# Reshaping a Minibinder for an Arcticibacter Acetyltransferase

A phenylalanine on a helix of the target offers its aromatic ring to an approaching binder, at a site that also holds several acidic side chains. The target is a GCN5-related N-acetyltransferase from Arcticibacter, and our binder is a helical miniprotein of 69 residues. Every structure and every effect on binding described here is computed, not measured.

Target sequence: MLITPRLILRPLCTEDAYRIHLIRSDKDLNKYLDRRISTGIADAEAHILMIENLVKKKQSMNWAIVEKEEDILIGTIGFWNFDVENEIVEIGYELLPSYQGKGLMIEAMKQVIKFGFEQMNAQSITAFPSVENRKSIALLERAKFSNAHTGSIILNPHESFMNMATYILNR

Starting binder: RLNLSLDPREAAIAVEEEIRRNGVSRPELDQIFDEVLGEARRAGNLILVAMLLRLYWILSQEYDEAEAR

Predicted complex (target, then binder):
Amino acid sequence: MLITPRLILRPLCTEDAYRIHLIRSDKDLNKYLDRRISTGIADAEAHILMIENLVKKKQSMNWAIVEKEEDILIGTIGFWNFDVENEIVEIGYELLPSYQGKGLMIEAMKQVIKFGFEQMNAQSITAFPSVENRKSIALLERAKFSNAHTGSIILNPHESFMNMATYILNR
Amino acid sequence: RLNLSLDPREAAIAVEEEIRRNGVSRPELDQIFDEVLGEARRAGNLILVAMLLRLYWILSQEYDEAEAR
């Protein structure tokens, strides 16, 4: 459990299913993500159980972002896609639209980044935002991630990650 | 197989293009990534390692979704 001035970052639980469904069914949040959209609370429960299993296997770390004042889940943040040999983790995050623009995600990210370096012994944290996702890119830059400046970016809808930027934060 | 003289993004794209051109099986996909990740790690190219890991995840999801249908 991680604590910030306005937030509690805690493990997901199945009681979060309704709020997770709201996040995973929101059209704006899923606009830049290539994932299955939640069709109901049962889908969200299955997703939570899958995440709990990955965390148990030490293949992911995931936190519910809970706003202290209302005691409600407003987003998620976590690490996944680990490379143990080079101590690399990938960060992912999302926040319900009504809670964006208030500095809440950067507040959560700073604590999660610290946890990644200090408790997980990560040497590098990576992110792969869509080049069109300007809010995510601005957030990463505020968190001191650097654009890796790899090659020409030529948009091709048939290439898997041609439309993604590479951002990295080294310890 | 991995061209380490290329920019990391171009090297990862070349791997993706070869995989898609040849239509490899899932076990072949896993073997290819075991080899190219090993090469990138030995070269100490962390950006390339990260890009190959992301590419491997993307391609693996495509195979798993095709299998589920």

At the outset, binder helix 1 lies against target S160, F161 and M162, helix 2 reaches target D83 and E85, and helix 3 spans the surface from target N86 to F161. Each variant carries mutations in the binder and is compared with the template, the best design so far.

## 1. L46F and W57I

Problem: Suppose we introduce L46F and W57I. What happens to binding?

Solution: Predicted binding falls sharply. In the template, these helix 3 residues rest against target N86 and W80, respectively. With one enlarged and the other shrunk, the binder cannot be placed reliably, so we cannot trace new contacts or blame either mutation alone. We keep the template.

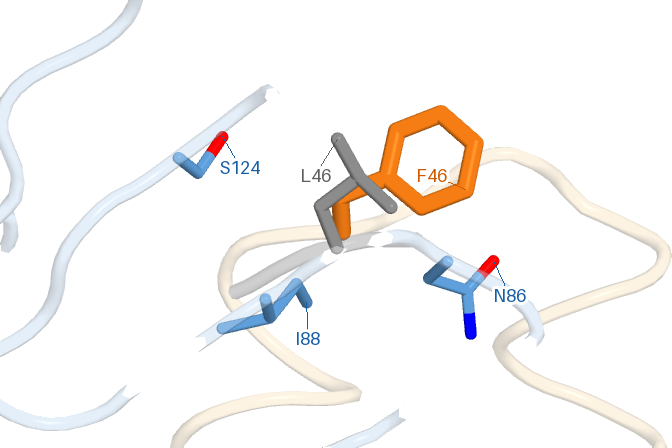
L46F beside target N86, I88 and S124, with the old side chain gray, the new one orange and target residues blue. These views use one predicted model apiece and draw its polar contacts as dashes; the description keeps to bonds found in a majority of the models.

## 2. I58F

Problem: Does the I58F variant lose affinity for the target?

Solution: Yes, predicted affinity drops. On helix 3, binder I58 touches target S160 and F161. The phenylalanine keeps S160 but trades F161 for target D34 and E159, while binder M51 picks up target T166. A rigid ring beside acidic residues may be a poor exchange for contact with F161. The template stands.

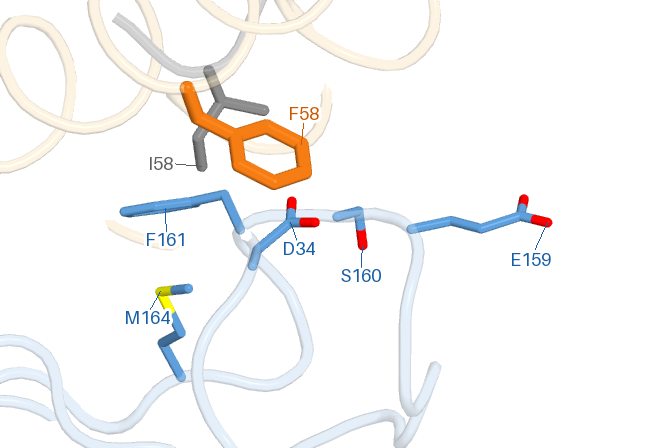
I58F with target D34, E159, S160, F161 and M164.

## 3. R20S and V49S

Problem: Is the variant with R20S and V49S a stronger or weaker binder than the template?

Solution: Weaker, by prediction. Binder R20 on helix 1 hydrogen-bonds to target S160, and binder V49 on helix 3 leans on target I88. Serine lacks the reach of one and the nonpolar surface of the other. Either loss could matter, but the modelled complex is too uncertain to tell. Neither mutation is kept.

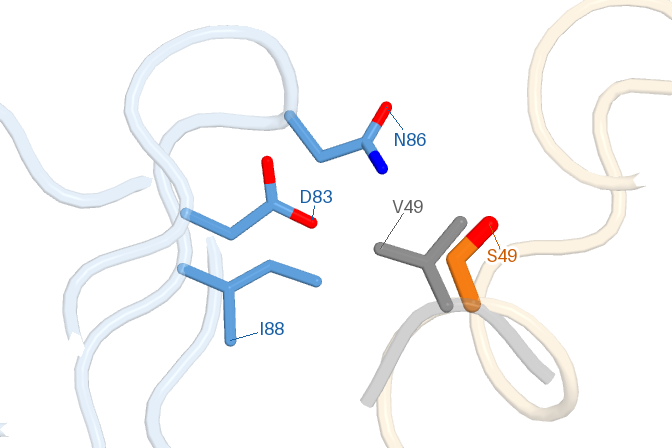
V49S near target D83, N86 and I88.

## 4. R54H

Problem: We put R54H into helix 3. How does binding respond?

Solution: Predicted binding increases. The arginine lies against target W80 and F128 and forms a salt bridge with target E90. Histidine keeps both aromatic neighbours, hydrogen-bonds to E90 and adds target F161. A compact polar ring seems to suit this mixture of aromatic and acidic groups. Elsewhere, binder R9, L46 and V49 gain contacts with target I153, I88 and D83, respectively. This variant becomes the template.

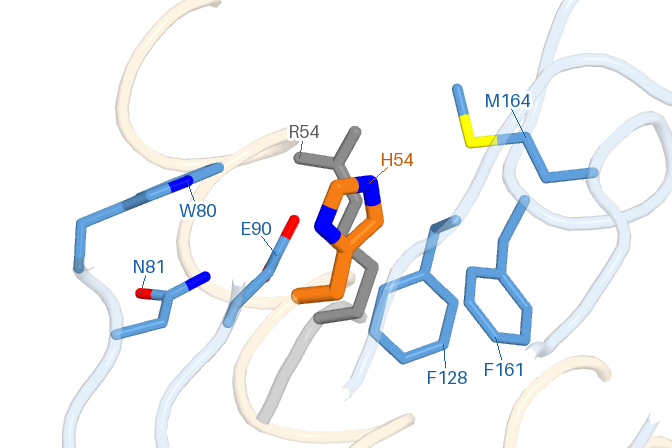
R54H among target W80, E90, F128 and F161.

## 5. M51P and L53M

Problem: Do M51P and L53M together cost affinity?

Solution: Yes, a large loss is predicted. Binder M51 nestles against target F128, F161 and T166, and binder L53 against target N81 and D83. The variant yields no trustworthy arrangement on the target. Proline lacks a backbone amide hydrogen and may disrupt helix 3, although its effect cannot be separated from that of L53M. We discard both.

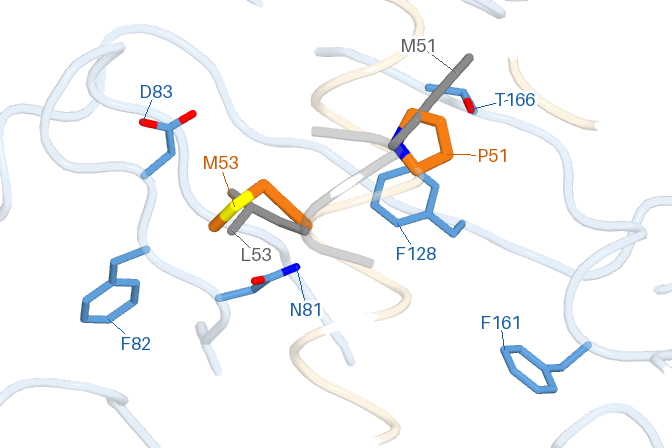
L53M and M51P with target N81, D83, F128, F161 and T166.

## 6. E65R

Problem: Does E65R make a stronger or weaker binder?

Solution: Neither, as it is predicted to be about on par with the template. Binder E65, near the end of helix 3, only grazes target R36. Arginine forms a salt bridge with target D34, but binder R9 loses target I153 and binder M51 loses target F128. The gain and the losses may cancel. We retain the glutamate.

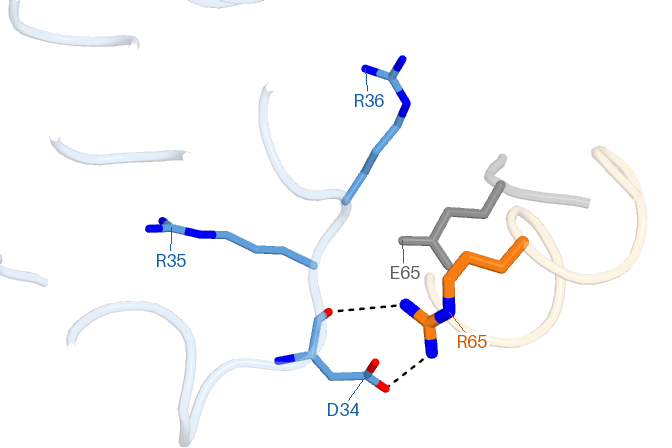
E65R beside target D34, R35 and R36.

## 7. R9H and W57S

Problem: What happens to binding if we introduce R9H and W57S?

Solution: It increases in the prediction. On helix 1, binder R9 touches target H149, I153 and M162 and hydrogen-bonds to the M162 backbone. Histidine instead hydrogen-bonds to H149 and meets target F161. On helix 3, serine gives up the tryptophan's contact with target W80 for a hydrogen bond to target N81. Binder Q61 also gains a bond to the backbone of target D34. We cannot divide the credit, and both mutations enter the template.

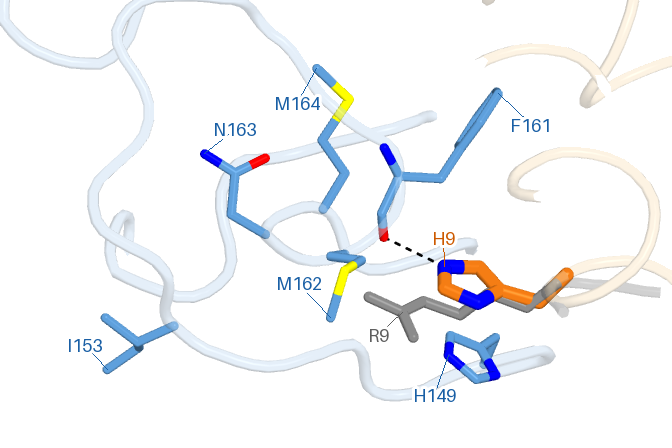
R9H with target H149, I153, F161 and M162.

## 8. S57R

Problem: Does the S57R variant lose affinity?

Solution: Yes, predicted affinity falls steeply. Arginine preserves the serine's hydrogen bond to target N81, touches target W80 and adds a salt bridge with target E90, so the local contacts do not explain the drop. Farther away, binder R41 loses target E85, and binder Q61 loses its bond to target D34. Perhaps accommodating the long, charged side chain shifts the binder. Serine stays.

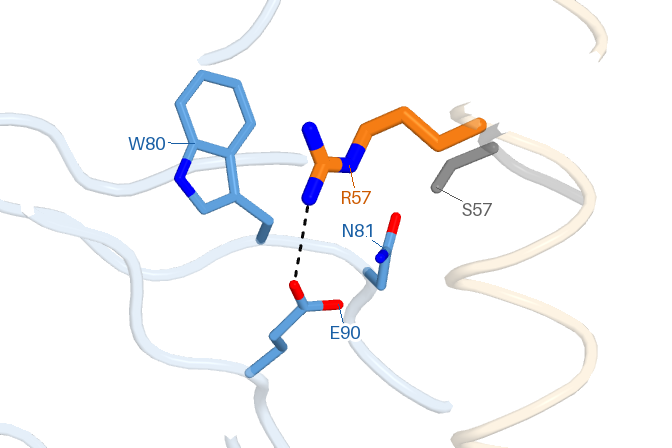
S57R beside target W80, N81 and E90.

## 9. I58M

Problem: Is the I58M variant stronger or weaker than the template?

Solution: Stronger, as modelled. In the current template, binder I58 touches only target M164. Methionine holds that contact and reaches target S160 and F161, although binder L55 lets go of F161. A flexible, unbranched chain may follow this surface better than isoleucine does, or than phenylalanine does in the earlier template. We carry I58M forward.

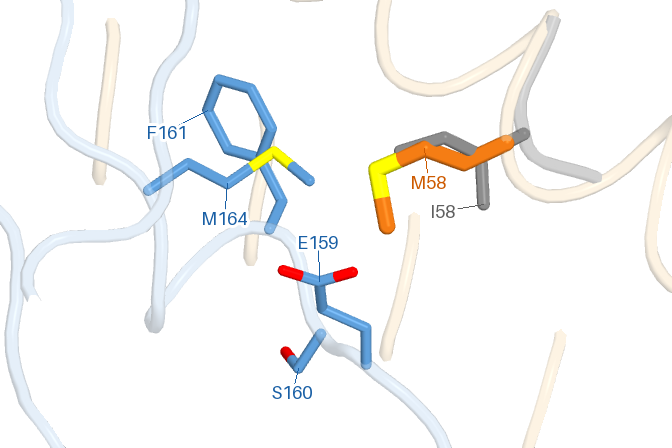
I58M with target E159, S160, F161 and M164.

## 10. L53S

Problem: Suppose we make L53S. Which way does binding go?

Solution: Far down, according to the prediction. Binder L53 on helix 3 covers target N81 and D83, whereas serine scarcely reaches N81. Binder M51 also loses target F128. Polar neighbours need not call for a polar side chain, and leucine's bulk probably helps seat the helix. We keep the leucine.

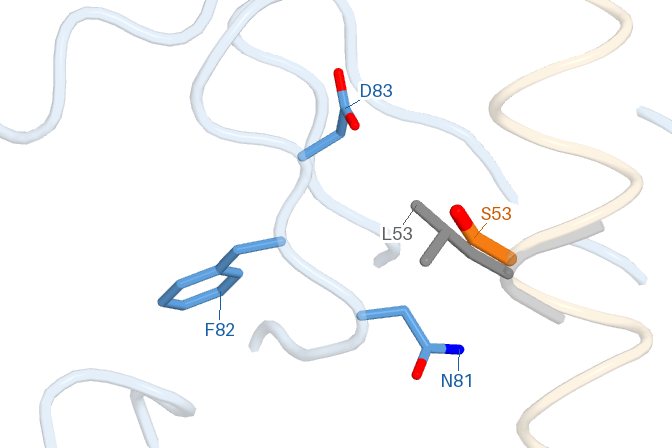
L53S near target N81, F82 and D83.

## 11. M51F and E65K

Problem: Does a variant combining M51F and E65K lose affinity?

Solution: Yes, the computed loss is large. Phenylalanine retains the methionine's contacts with target F128 and F161 but misses target T166. Lysine exchanges the glutamate's contacts with target R35 and R36 for a salt bridge to target D34. Binder R41, V49 and A50 also lose target E85, I88 and T126, respectively. Because E65R is tolerated, suspicion falls on the bulky ring, but no variant isolates it. Both mutations are dropped.

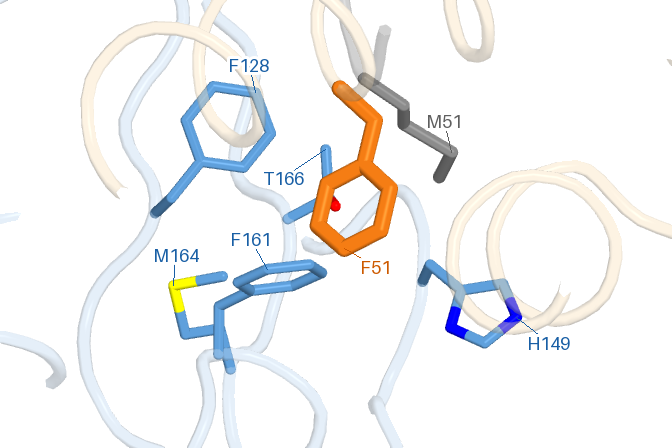
M51F among target F128, F161, M164 and T166.

## 12. R41H

Problem: Is the binder stronger or weaker with R41H?

Solution: It is predicted to be weaker. From helix 2, binder R41 forms a salt bridge with target D83 and lies along target E85. Histidine hydrogen-bonds to E85 but gives up the bridge. Binder L46 and V49 also part from target I88, and binder A50 from target T126. The shorter, mostly neutral side chain appears to anchor this acidic edge less well. The template is unchanged.

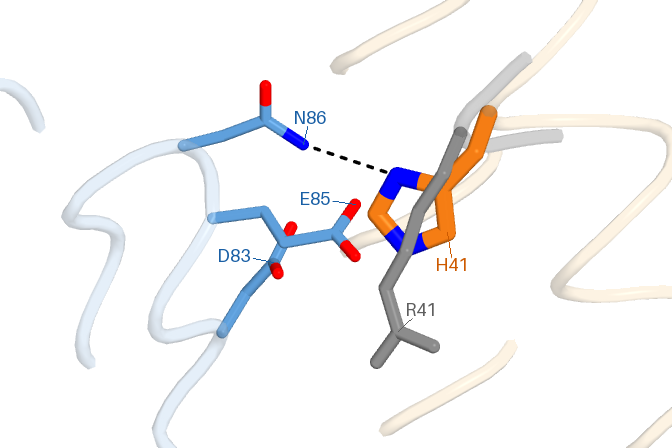
R41H beside target D83, E85 and N86.

## 13. A12V and V24P

Problem: We introduce A12V together with V24P. What happens to binding?

Solution: Predicted binding stays about where it is. At binder position 12 on helix 1, valine touches target F161 just as alanine does. Binder position 24 lies in a loop and has no persistent target contact with either side chain. The pair seems tolerated without adding anything, so we leave it out.

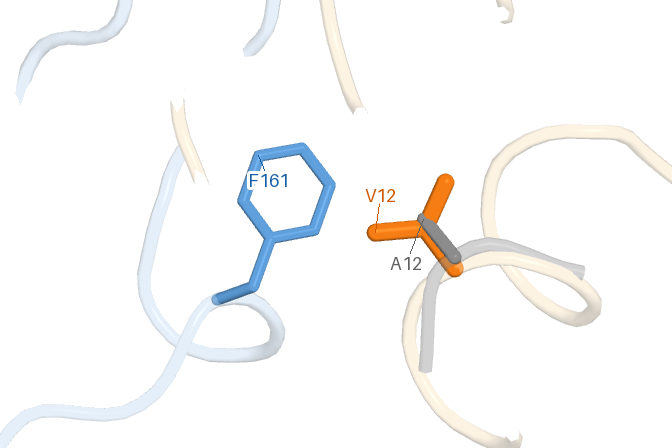
A12V next to target F161.

## 14. R41Y

Problem: Does R41Y cost the binder affinity?

Solution: Yes, a great deal in the prediction. Tyrosine rests on target V84 and E85 but cannot replace the arginine's salt bridge to target D83. Binder V49 loses target D83 and I88, and binder A50 loses target T126. Together with R41H, this suggests that a long, positive side chain here also helps hold the start of helix 3 against the target. Arginine remains.

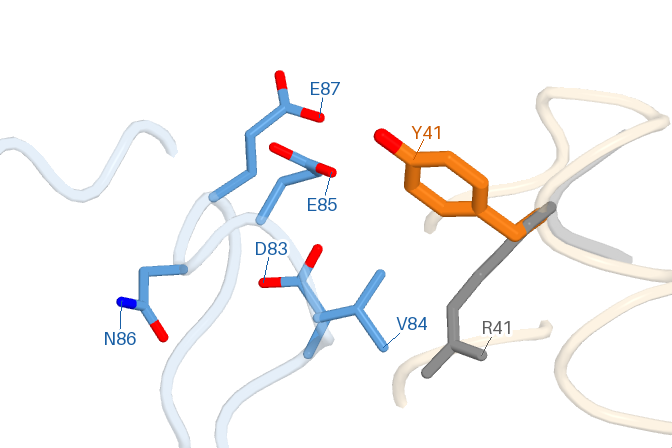
R41Y with target D83, V84 and E85.

## 15. I13E

Problem: Is the I13E variant a stronger or weaker binder than the template?

Solution: Weaker, as computed. Both isoleucine and glutamate reach target M162 from helix 1, and binder L55 even regains target F161, so contacts alone give no explanation. One plausible cost is placing a charge against nonpolar methionine. We keep the isoleucine.

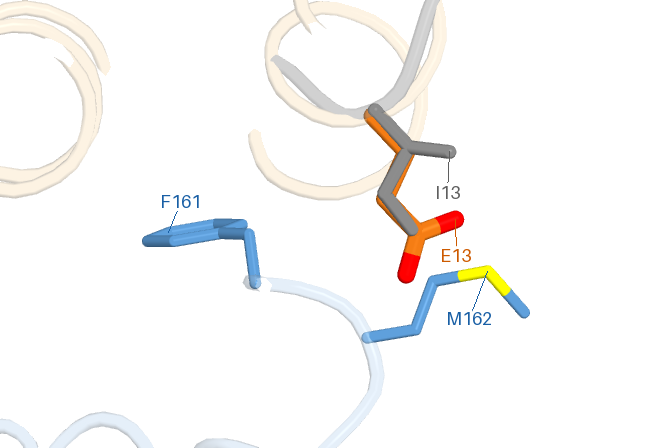
I13E beside target F161 and M162.

## 16. E65L

Problem: If we introduce E65L, what becomes of binding?

Solution: It is expected to stay roughly level. Binder E65 now lies against target R35 and R36 and hydrogen-bonds to the R36 backbone. Leucine gives up that bond and touches target D34 and R36. As with E65R, the exact side chain seems to matter little here. The mutation is not adopted.

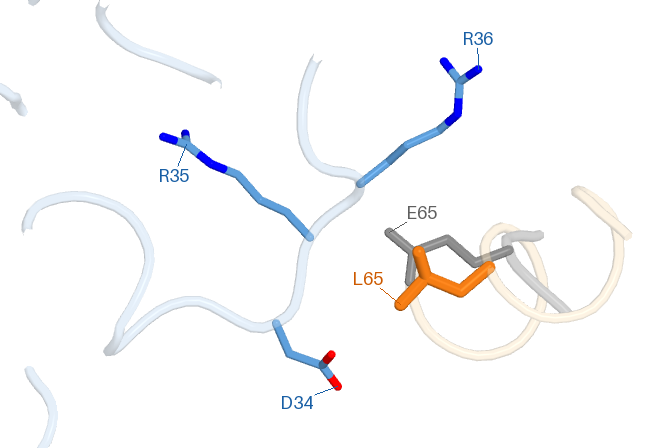
E65L near target D34, R35 and R36.

## The resulting design

The best design is variant 9, which carries R9H, R54H, W57S and I58M. It is predicted to bind far better than the starting design, and its interface is modelled with confidence.

Final binder: RLNLSLDPHEAAIAVEEEIRRNGVSRPELDQIFDEVLGEARRAGNLILVAMLLHLYSMLSQEYDEAEAR

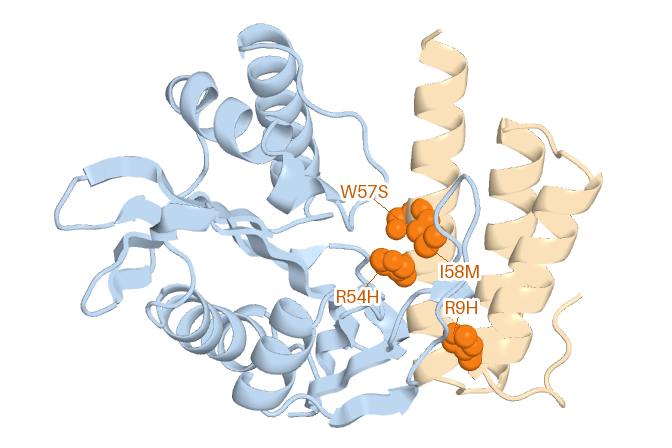
The whole final complex, with the target pale blue, the binder pale orange and the side chains that differ from the start as orange spheres.

## What does this target want from a binder?

The predictions favor surrounding target F161 with compact or flexible side chains: binder H9 and A12 on helix 1, and M51, H54 and M58 on helix 3. Histidine at binder position 54 combines aromatic contact with a hydrogen bond to target E90, while methionine at 58 reaches both target F161 and M164. Binder H9 and S57, which hydrogen-bond to target H149 and N81, are supported as a pair.

Along the acidic edge, the predictions favor arginine at binder position 41 opposite target D83, with leucine's bulk at 53. They also prefer nonpolar isoleucine to glutamate at 13. Binder L46, V49 and A50 cover target I88, though their individual contributions are untested, and binder position 65 accepts acidic, basic or nonpolar side chains.

The binder mutations to avoid, on these predictions, are histidine or tyrosine at 41, serine at 53, arginine at 57, phenylalanine at 58 and glutamate at 13. Proline and phenylalanine at 51 are suspect, but appear only in paired mutations. Even on this acidic surface, a new salt bridge brings no predicted gain in the variants that also lose contacts elsewhere.